Biochemist: The target is a YcfA-like protein: MGSKYPVLTPEEIIKLLEKFGFEKVSQKGSHVKYKKIGNPSRIVIIPMHKEIAKGTFKSILEQASIKLDDFLAQL

The starting binder is a nanobody: QVQLVESGGGLVQAGGSLRLSCAASGRTSAINAVGWFRQAPGKEREFVAAIRLSGGSTYYADSVKGRFTISRDNAKNTVYLQMNSLKPEDTAVYYCAALLADVDVSDDEWYQYWGQGTQVTVSS

A model of the two together, with the target as the first chain:
């Protein structure tokens, strides 16, 4: 599991999320909120730090309900 | 994919107590924190209390510190809000909500899933 989660910038993660249909809703401080309309809708909060820690990346995928392999296939 | 159901609301005399429950189902392993918010008629929704599920850290609004206690039952995926020394100004609809991100637990903007609410009415 060590290298399974690549080190990505928030901008890289956002571009991938947009391919999955997420759109920006708001920003407050260093965090942005993205939403995918659905049944149910999905909300993902992304810290706009220089790099996204592995645990944060895992959390983003859990919030989005996207499997890591499916997400990375869009790189 | 997280459902939250509140229970335990009702009518109580000032000085009394109530315990609210927030039962979580679905993808509960993704939850970072559970929070309670309340909204009185004509007022903005406000933070009451929250608990982070990893580590068990608790957070309280100043207006409820010393009177309210948030806790969890790990086995039941349930978070409780014990409300003691209730005052008429505690009258509101109480909502539990789930936060999946590691952000400020007191900010309702970040909470992704919400219960339908339970009414608490404190009579003088």
């Amino acid at each position: 599991m060590g290298s399974k989660y690549p080190v990505l910038t928030p901008e890289e993660i956002i571009k991938l999320l947009e391919k999955f249909g997420f759109e920006k809703v708001s920003q407050k401080g260093s965090h942005v909120k993205y939403k995918k309309i659905g049944n149910p809708s999905r909300i993902v909060i992304i810290p706009m730090h220089k790099e996204i820690a592995k645990g944060t990346f895992k959390s983003i995928l859990e919030q989005a309900s996207i499997k890591l392999d499916d997400f990375l296939a869009q790189l | 994919q997280v459902q939250l159901v509140e229970s335990g609301g009702g009518l109580v005399q000032a000085g009394g107590s109530l315990r609210l429950s927030c039962a979580a189902s679905g993808r509960t392993s993704a939850i970072n924190a559970v929070g309670w918010f309340r909204q009185a008629p004509g007022k903005e929704r406000e933070f009451v209390a929250a608990i982070r599920l990893s580590g068990g850290s608790t957070y309280y609004a100043d207006s409820v510190k010393g009177r309210f206690t948030i806790s969890r039952d790990n086995a039941k995926n349930t978070v409780y809000l014990q409300m003691n020394s209730l005052k008429p100004e505690d009258t509101a609809v109480y909502y539990c909500a789930a936060l999946l991100a590691d952000v400020d637990v007191s900010d309702d903007e970040w909470y992704q899933y919400w219960g339908q609410g339970t009414q608490v009415t404190v009579s003088s």

Where do they meet?

Structural biologist: The target offers Ser26, Lys28, His31, Lys33, Arg42, Ile43 and Ile45 on its strands, and Ser59, Glu62 and Gln63 on a helical stretch. The nanobody engages mainly through its CDR3 loop. Numbering is sequential along each chain, with no antibody scheme. All the structures and outcomes we discuss are computed, and none is measured.

Biochemist: In CDR3, Ala101 rests against the target's Ile45, and Asp107 forms a salt bridge with its Lys28. If I introduce A101S and D107R, does binding go down?

Structural biologist: Yes, predicted binding drops, and no reliable pose emerges. Arginine may repel that lysine, or serine may suit the hydrophobic isoleucine poorly; the effects can't be separated. The starting design remains our baseline.

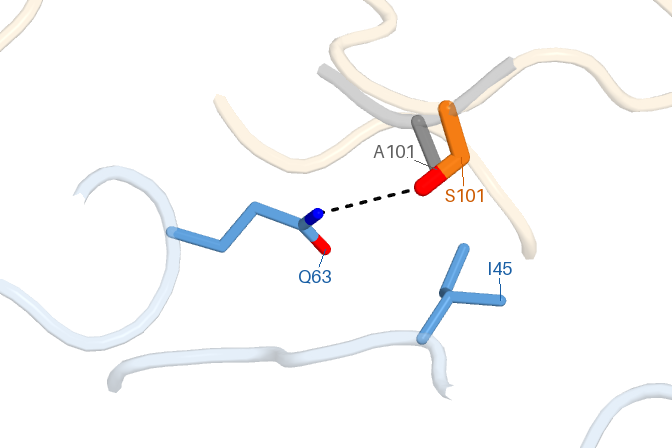
A101S near target Ile45 and Gln63, with the old side chain gray, the new one orange and target residues blue. Only one of the repeated predictions is pictured each time, with dashes for its possible hydrogen bonds; the description keeps to bonds found in a majority of the models.

Biochemist: CDR3's Gln112 lies against target Ile43 and hydrogen-bonds to target Gln63. Does the Q112M design bind more tightly than the baseline?

Structural biologist: No, far less tightly in the prediction, with no dependable placement. Methionine can't replace the amide's hydrogen bonding, which suggests this position needs a polar group.

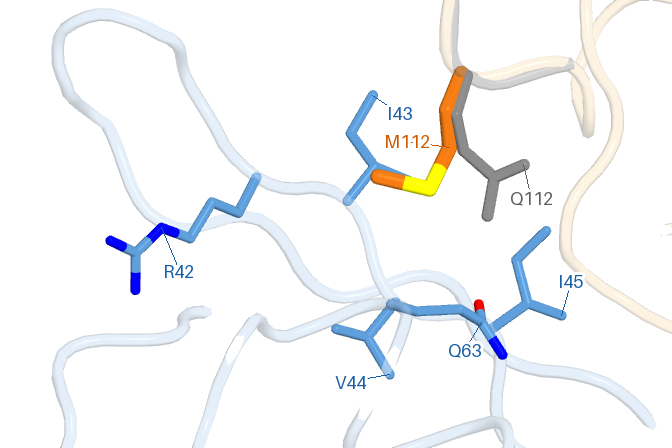
Q112M laid onto the earlier pose, near target Ile43, Ile45 and Gln63.

Biochemist: Asp102 in CDR3 has no steady target contact. Say whether D102N raises binding.

Structural biologist: It doesn't; predicted binding is flat. Asparagine only grazes target His31, so the charge here probably matters little. The baseline keeps Asp102.

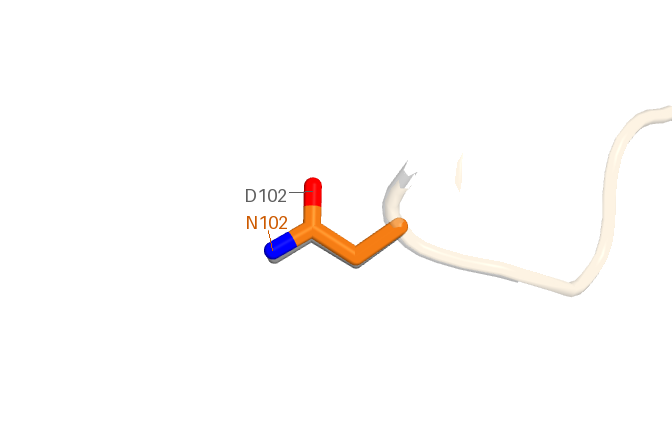
D102N, with no target residue close enough to draw.

Biochemist: CDR3's Glu109 hydrogen-bonds to target Ser26 and has a backbone hydrogen bond to target Lys33. If I introduce E109M, does binding go down?

Structural biologist: No, it's predicted to go up, and E109M joins the baseline. Methionine gives up the serine bond, keeps the backbone bond and settles against target Lys28. Lysine has a long hydrocarbon stem beneath its charge, and covering that may be worth more than an exposed hydrogen bond.

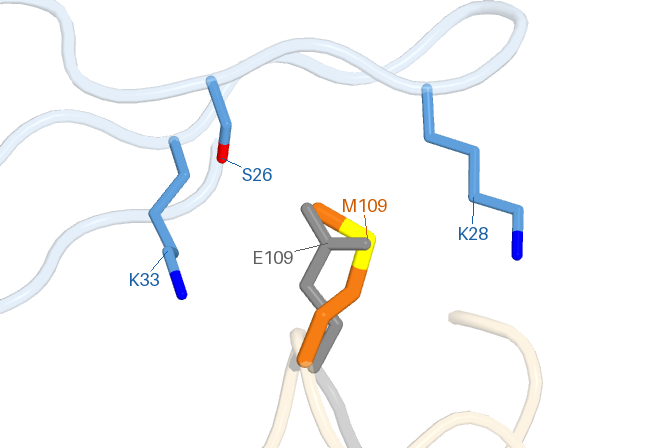
E109M with target Ser26, Lys28 and Lys33.

Biochemist: Leu99 in CDR3 just brushes target Ile45. Does the L99R design bind more tightly than the baseline?

Structural biologist: No, it's modelled as far weaker, without a convincing pose, so leucine stays. The edit may put a charge beside a hydrophobic surface or disturb the loop's own packing.

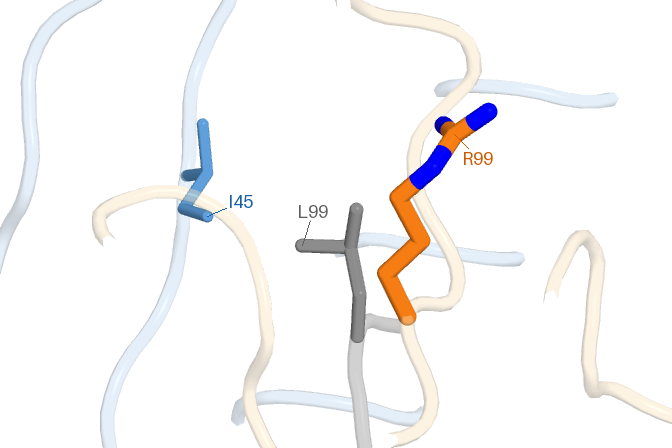
L99R beside target Ile45.

Biochemist: Arg27 in CDR1 now skims target Glu62 and Ser65, while the binder's Asp107 pairs with target Lys28. Say whether R27L with D107Y raises binding.

Structural biologist: It does in the prediction, and both enter the baseline. The new Leu27 lies against target Glu62, and Tyr107 against target Lys28. Each may cover the nonpolar stem of a charged side chain, but neither can take the credit alone.

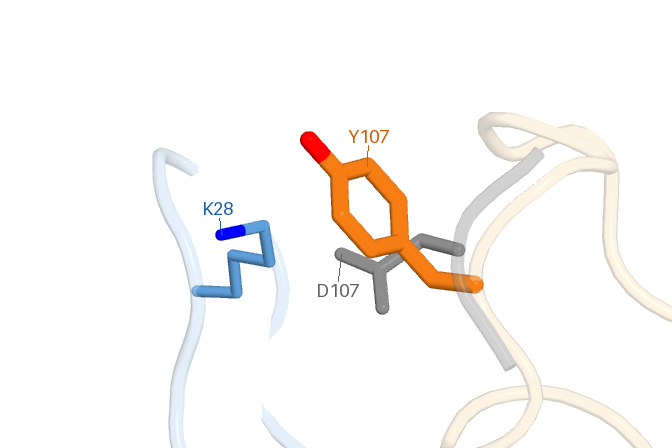
D107Y beside target Lys28.

Biochemist: In CDR3, Val103 contacts target His31, and Tyr107 contacts target Lys28. If I introduce V103A and Y107D, does binding go down?

Structural biologist: Yes, computed binding falls sharply and the pose becomes uncertain, so neither is kept. Both edits remove packing surface, a plausible cause, though this design doesn't show which matters more.

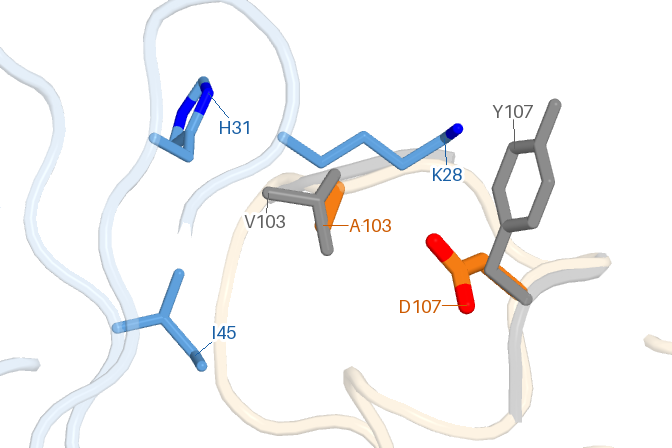
Y107D and V103A laid onto the earlier pose, with target Lys28, His31 and Ile45.

Biochemist: Take the binder's Tyr107 alone, lying along target Lys28. Does the Y107T design bind more tightly than the baseline?

Structural biologist: No, less tightly, the prediction says, so tyrosine stays. Threonine hydrogen-bonds to the lysine, and the binder's framework Gln1 gains a hydrogen bond to target Ser65. A small neutral side chain apparently can't make up for the ring's packing.

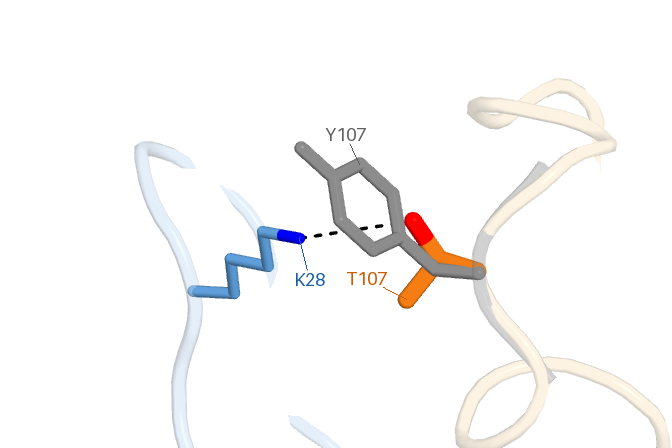
Y107T beside target Lys28.

Biochemist: CDR3's Tyr111 makes only glancing contact with target Ile43. Say whether Y111L raises binding.

Structural biologist: It doesn't; it lowers predicted binding greatly and leaves no trustworthy pose. So faint a contact doesn't explain that. Perhaps the ring supports the loop's shape.

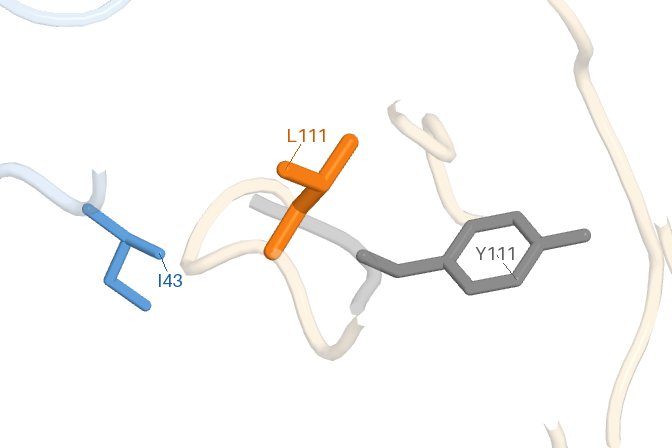
Y111L laid onto the earlier pose, near target Ile43.

Biochemist: If I introduce Y111R at that same lightly touching position, does binding go down?

Structural biologist: Yes, modelled binding drops steeply, again with no settled placement. Neither a nonaromatic hydrophobe nor a long cation replaces tyrosine, which fits a structural role. The baseline keeps Tyr111.

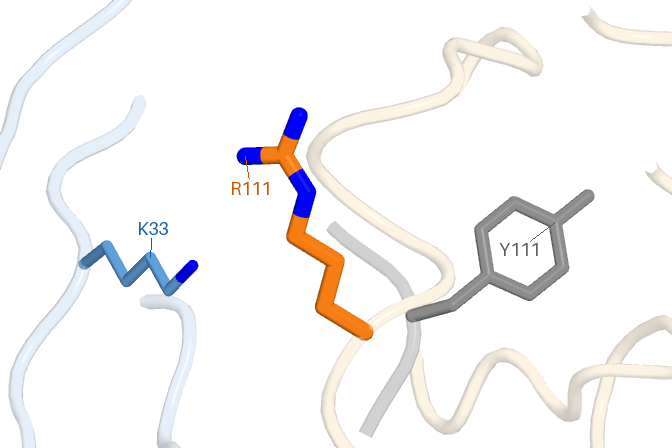
Y111R laid onto the earlier pose, near target Lys33.

Biochemist: Back to the binder's Val103, against target His31. Does a design with V103A alone bind more tightly than the baseline?

Structural biologist: No, it's predicted to bind far less tightly and can't be placed reliably. Valine's two methyl groups probably fill space that alanine leaves empty, so it stays. This edit alone could account for the earlier loss alongside Y107D.

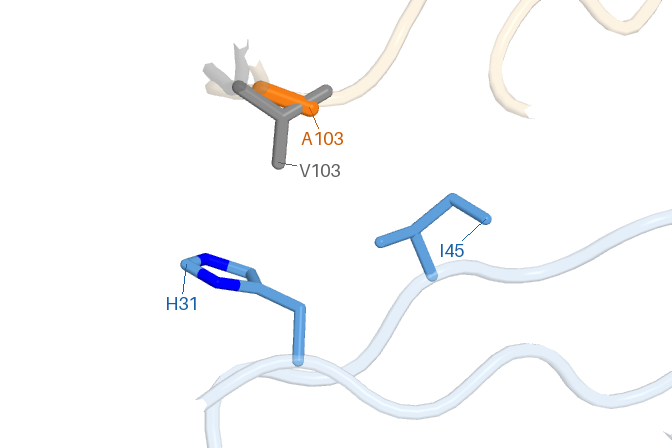
V103A laid onto the earlier pose, with target His31 and Ile45.

Biochemist: The binder's Gln112 still touches target Ile43 and hydrogen-bonds to target Gln63. Say whether Q112H raises binding.

Structural biologist: It does, as computed, and His112 joins the baseline. On the target, it keeps the Gln63 hydrogen bond, adds one to the Ile43 backbone, and presses against Ile43, Ile45 and Gln63. The binder's Val103 also reaches target Ile45. Histidine likely fits because it combines a compact, flat packing face with polar nitrogens, which methionine lacks.

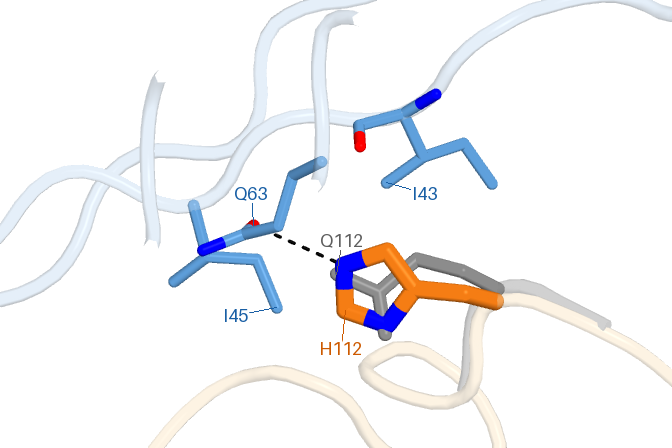
Q112H with target Ile43, Ile45 and Gln63.

Biochemist: Next door in CDR3, Tyr113 hardly reaches target Arg42. If I introduce Y113D, does binding go down?

Structural biologist: Yes, predicted binding plunges and there's no clear pose, so tyrosine stays. An acid near arginine looks attractive, and the contacts don't explain the loss. The ring may brace the base of the loop.

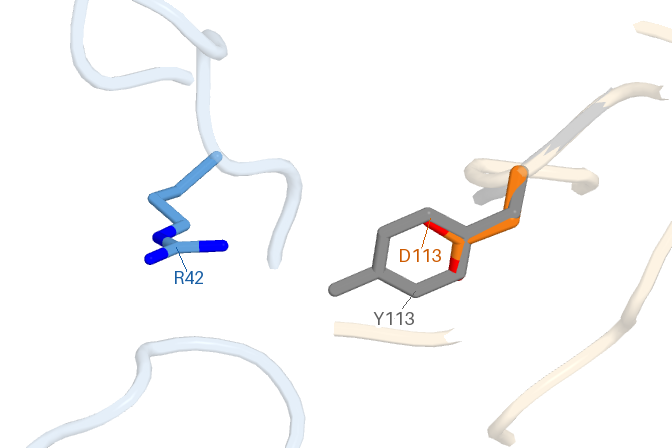
Y113D laid onto the earlier pose, near target Arg42.

Biochemist: The binder's Ala101 sits against target Ile45. Does the A101T design bind more tightly than the baseline?

Structural biologist: No, less tightly in the model, so alanine stays. Threonine keeps that contact and adds a hydrogen bond to target Gln63, but the binder's Val103 loses touch with target Ile45. The extra bulk may nudge the loop outward.

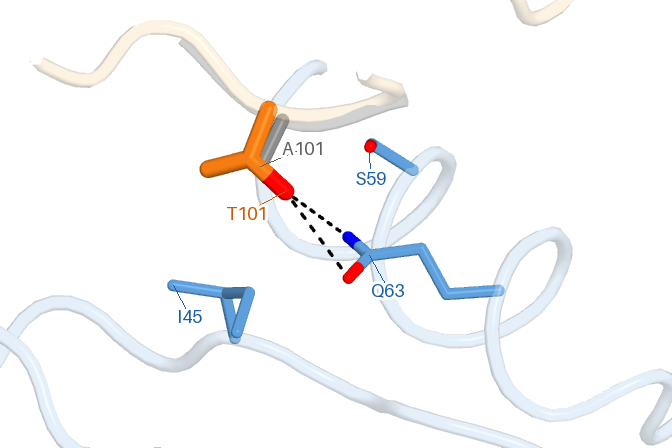
A101T with target Ile45, Ser59 and Gln63.

Biochemist: The binder's Ala101 and His112 both touch target Ile45, and the histidine bonds to target Ile43 and Gln63. Say whether A101D with H112W raises binding.

Structural biologist: It doesn't; computed binding is far lower, with no credible pose, and the baseline stands. Aspartate may bury a charge, and tryptophan may be too large for histidine's place. Either could be responsible.

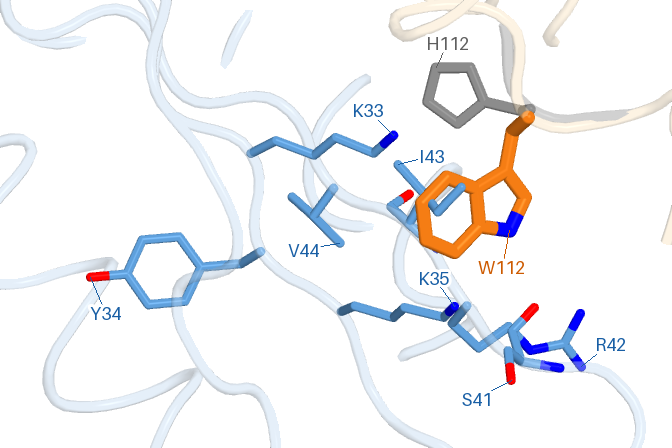
H112W laid onto the earlier pose, with target residues including Lys33, Arg42 and Ile43.

Biochemist: CDR3's Leu100 has a backbone hydrogen bond to target Ser59 and leans on target Gln63, while its Val103 covers target His31 and Ile45. If I introduce L100V and V103I, does binding go down?

Structural biologist: Yes, it's predicted to drop a long way, so neither is kept. Both side chains retain their packing partners, but the backbone bond disappears, as does the contact between CDR1's Ala30 and target Glu62. These conservative edits may shift how the nanobody sits, though neither can be singled out.

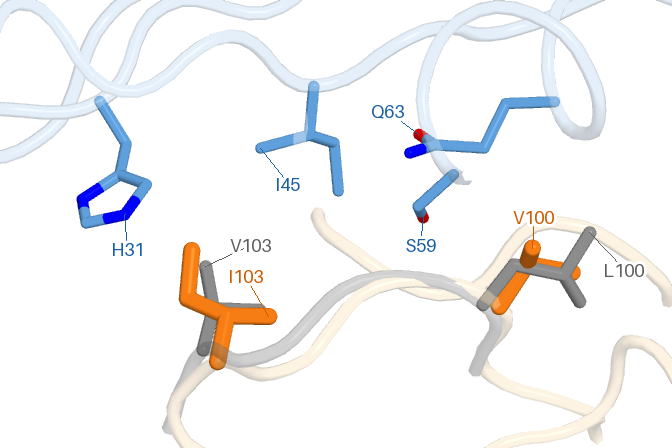
V103I and L100V with target His31, Ile45, Ser59 and Gln63.

Biochemist: The binder's Leu27 now only grazes target Glu62, and its Tyr107 still covers target Lys28. Does a design with L27M and Y107D bind more tightly than the baseline?

Structural biologist: No, about as tightly by prediction, so the baseline is unchanged. Methionine also just grazes the glutamate, and aspartate restores the salt bridge. Charge pairing and ring packing may serve that lysine similarly well, although the paired edit blurs the comparison.

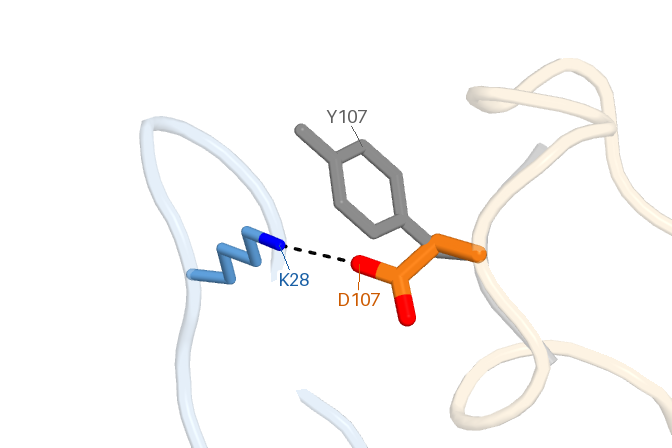
Y107D beside target Lys28.

Biochemist: Consider that lightly touching Leu27 with the binder's His112, bonded to target Ile43 and Gln63. Say whether L27I with H112P raises binding.

Structural biologist: It doesn't; it lowers modelled binding severely, leaving the placement unresolved, and neither is kept. Proline is the likelier cause, since it lacks histidine's hydrogen-bonding groups and constrains the backbone, but it isn't isolated here.

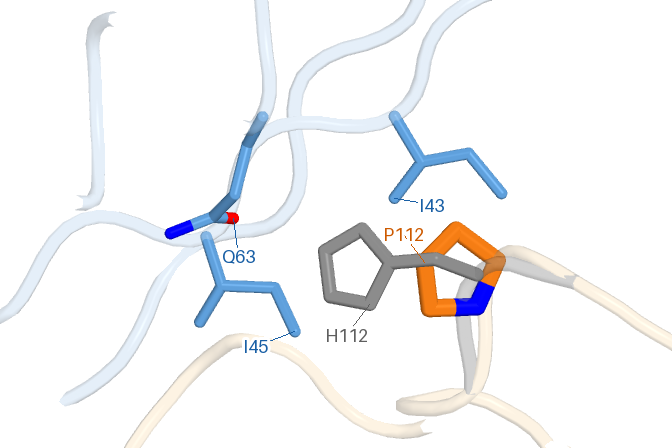
H112P laid onto the earlier pose, with target Ile43, Ile45 and Gln63.

Biochemist: If I introduce A101M, where the binder's alanine meets target Ile45, does binding go down?

Structural biologist: Yes, predicted binding drops heavily, with no reliable pose. Together with threonine's result, that suggests there's little room here, even for a hydrophobic side chain.

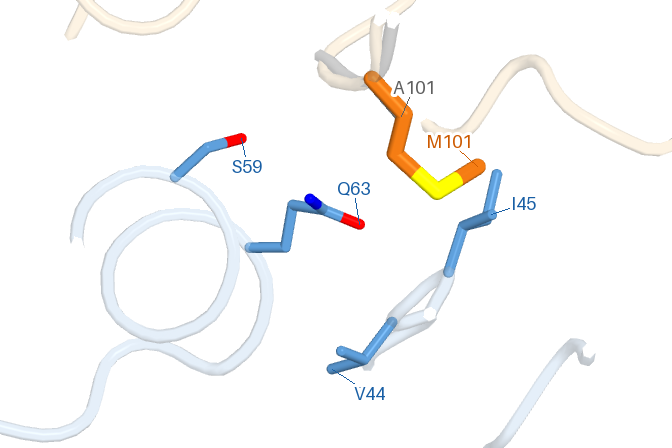
A101M with target Val44, Ile45, Ser59 and Gln63.

Biochemist: Which design comes out best overall?

Structural biologist: The one carrying R27L, D107Y, E109M and Q112H. It's predicted to bind far better than the start, and its interface is modelled with confidence. Its sequence is: QVQLVESGGGLVQAGGSLRLSCAASGLTSAINAVGWFRQAPGKEREFVAAIRLSGGSTYYADSVKGRFTISRDNAKNTVYLQMNSLKPEDTAVYYCAALLADVDVSYDMWYHYWGQGTQVTVSS

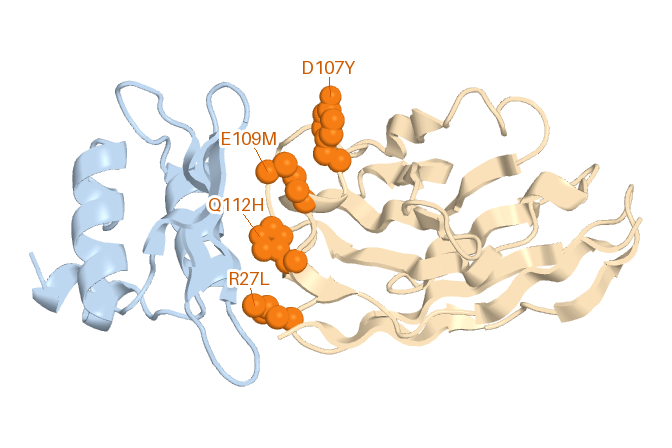
The final complex, with the target pale blue, the binder pale orange and side chains that differ from the start as orange spheres.

Biochemist: So what does this target want from a binder?

Structural biologist: The predictions favor a CDR3 fitted closely over the target's His31, Ile43, Ile45 and Gln63. On the binder, that means a tiny Ala101, a branched Val103 and a compact hydrogen-bonding ring at His112, with Leu100 keeping its backbone bond to target Ser59. The binder's Trp110, never edited, spans target Lys28, His31 and Ile45.

Around that lysine, they favor methionine at binder position 109 and tyrosine, or apparently aspartate, at 107. Binder positions 27 and 102 seem more tolerant.

They argue against enlarging Ala101, shrinking Val103, removing hydrogen bonding at 112 or putting arginine at 99 in the binder. They also favor keeping its Tyr111 and Tyr113, however little those rings touch the target.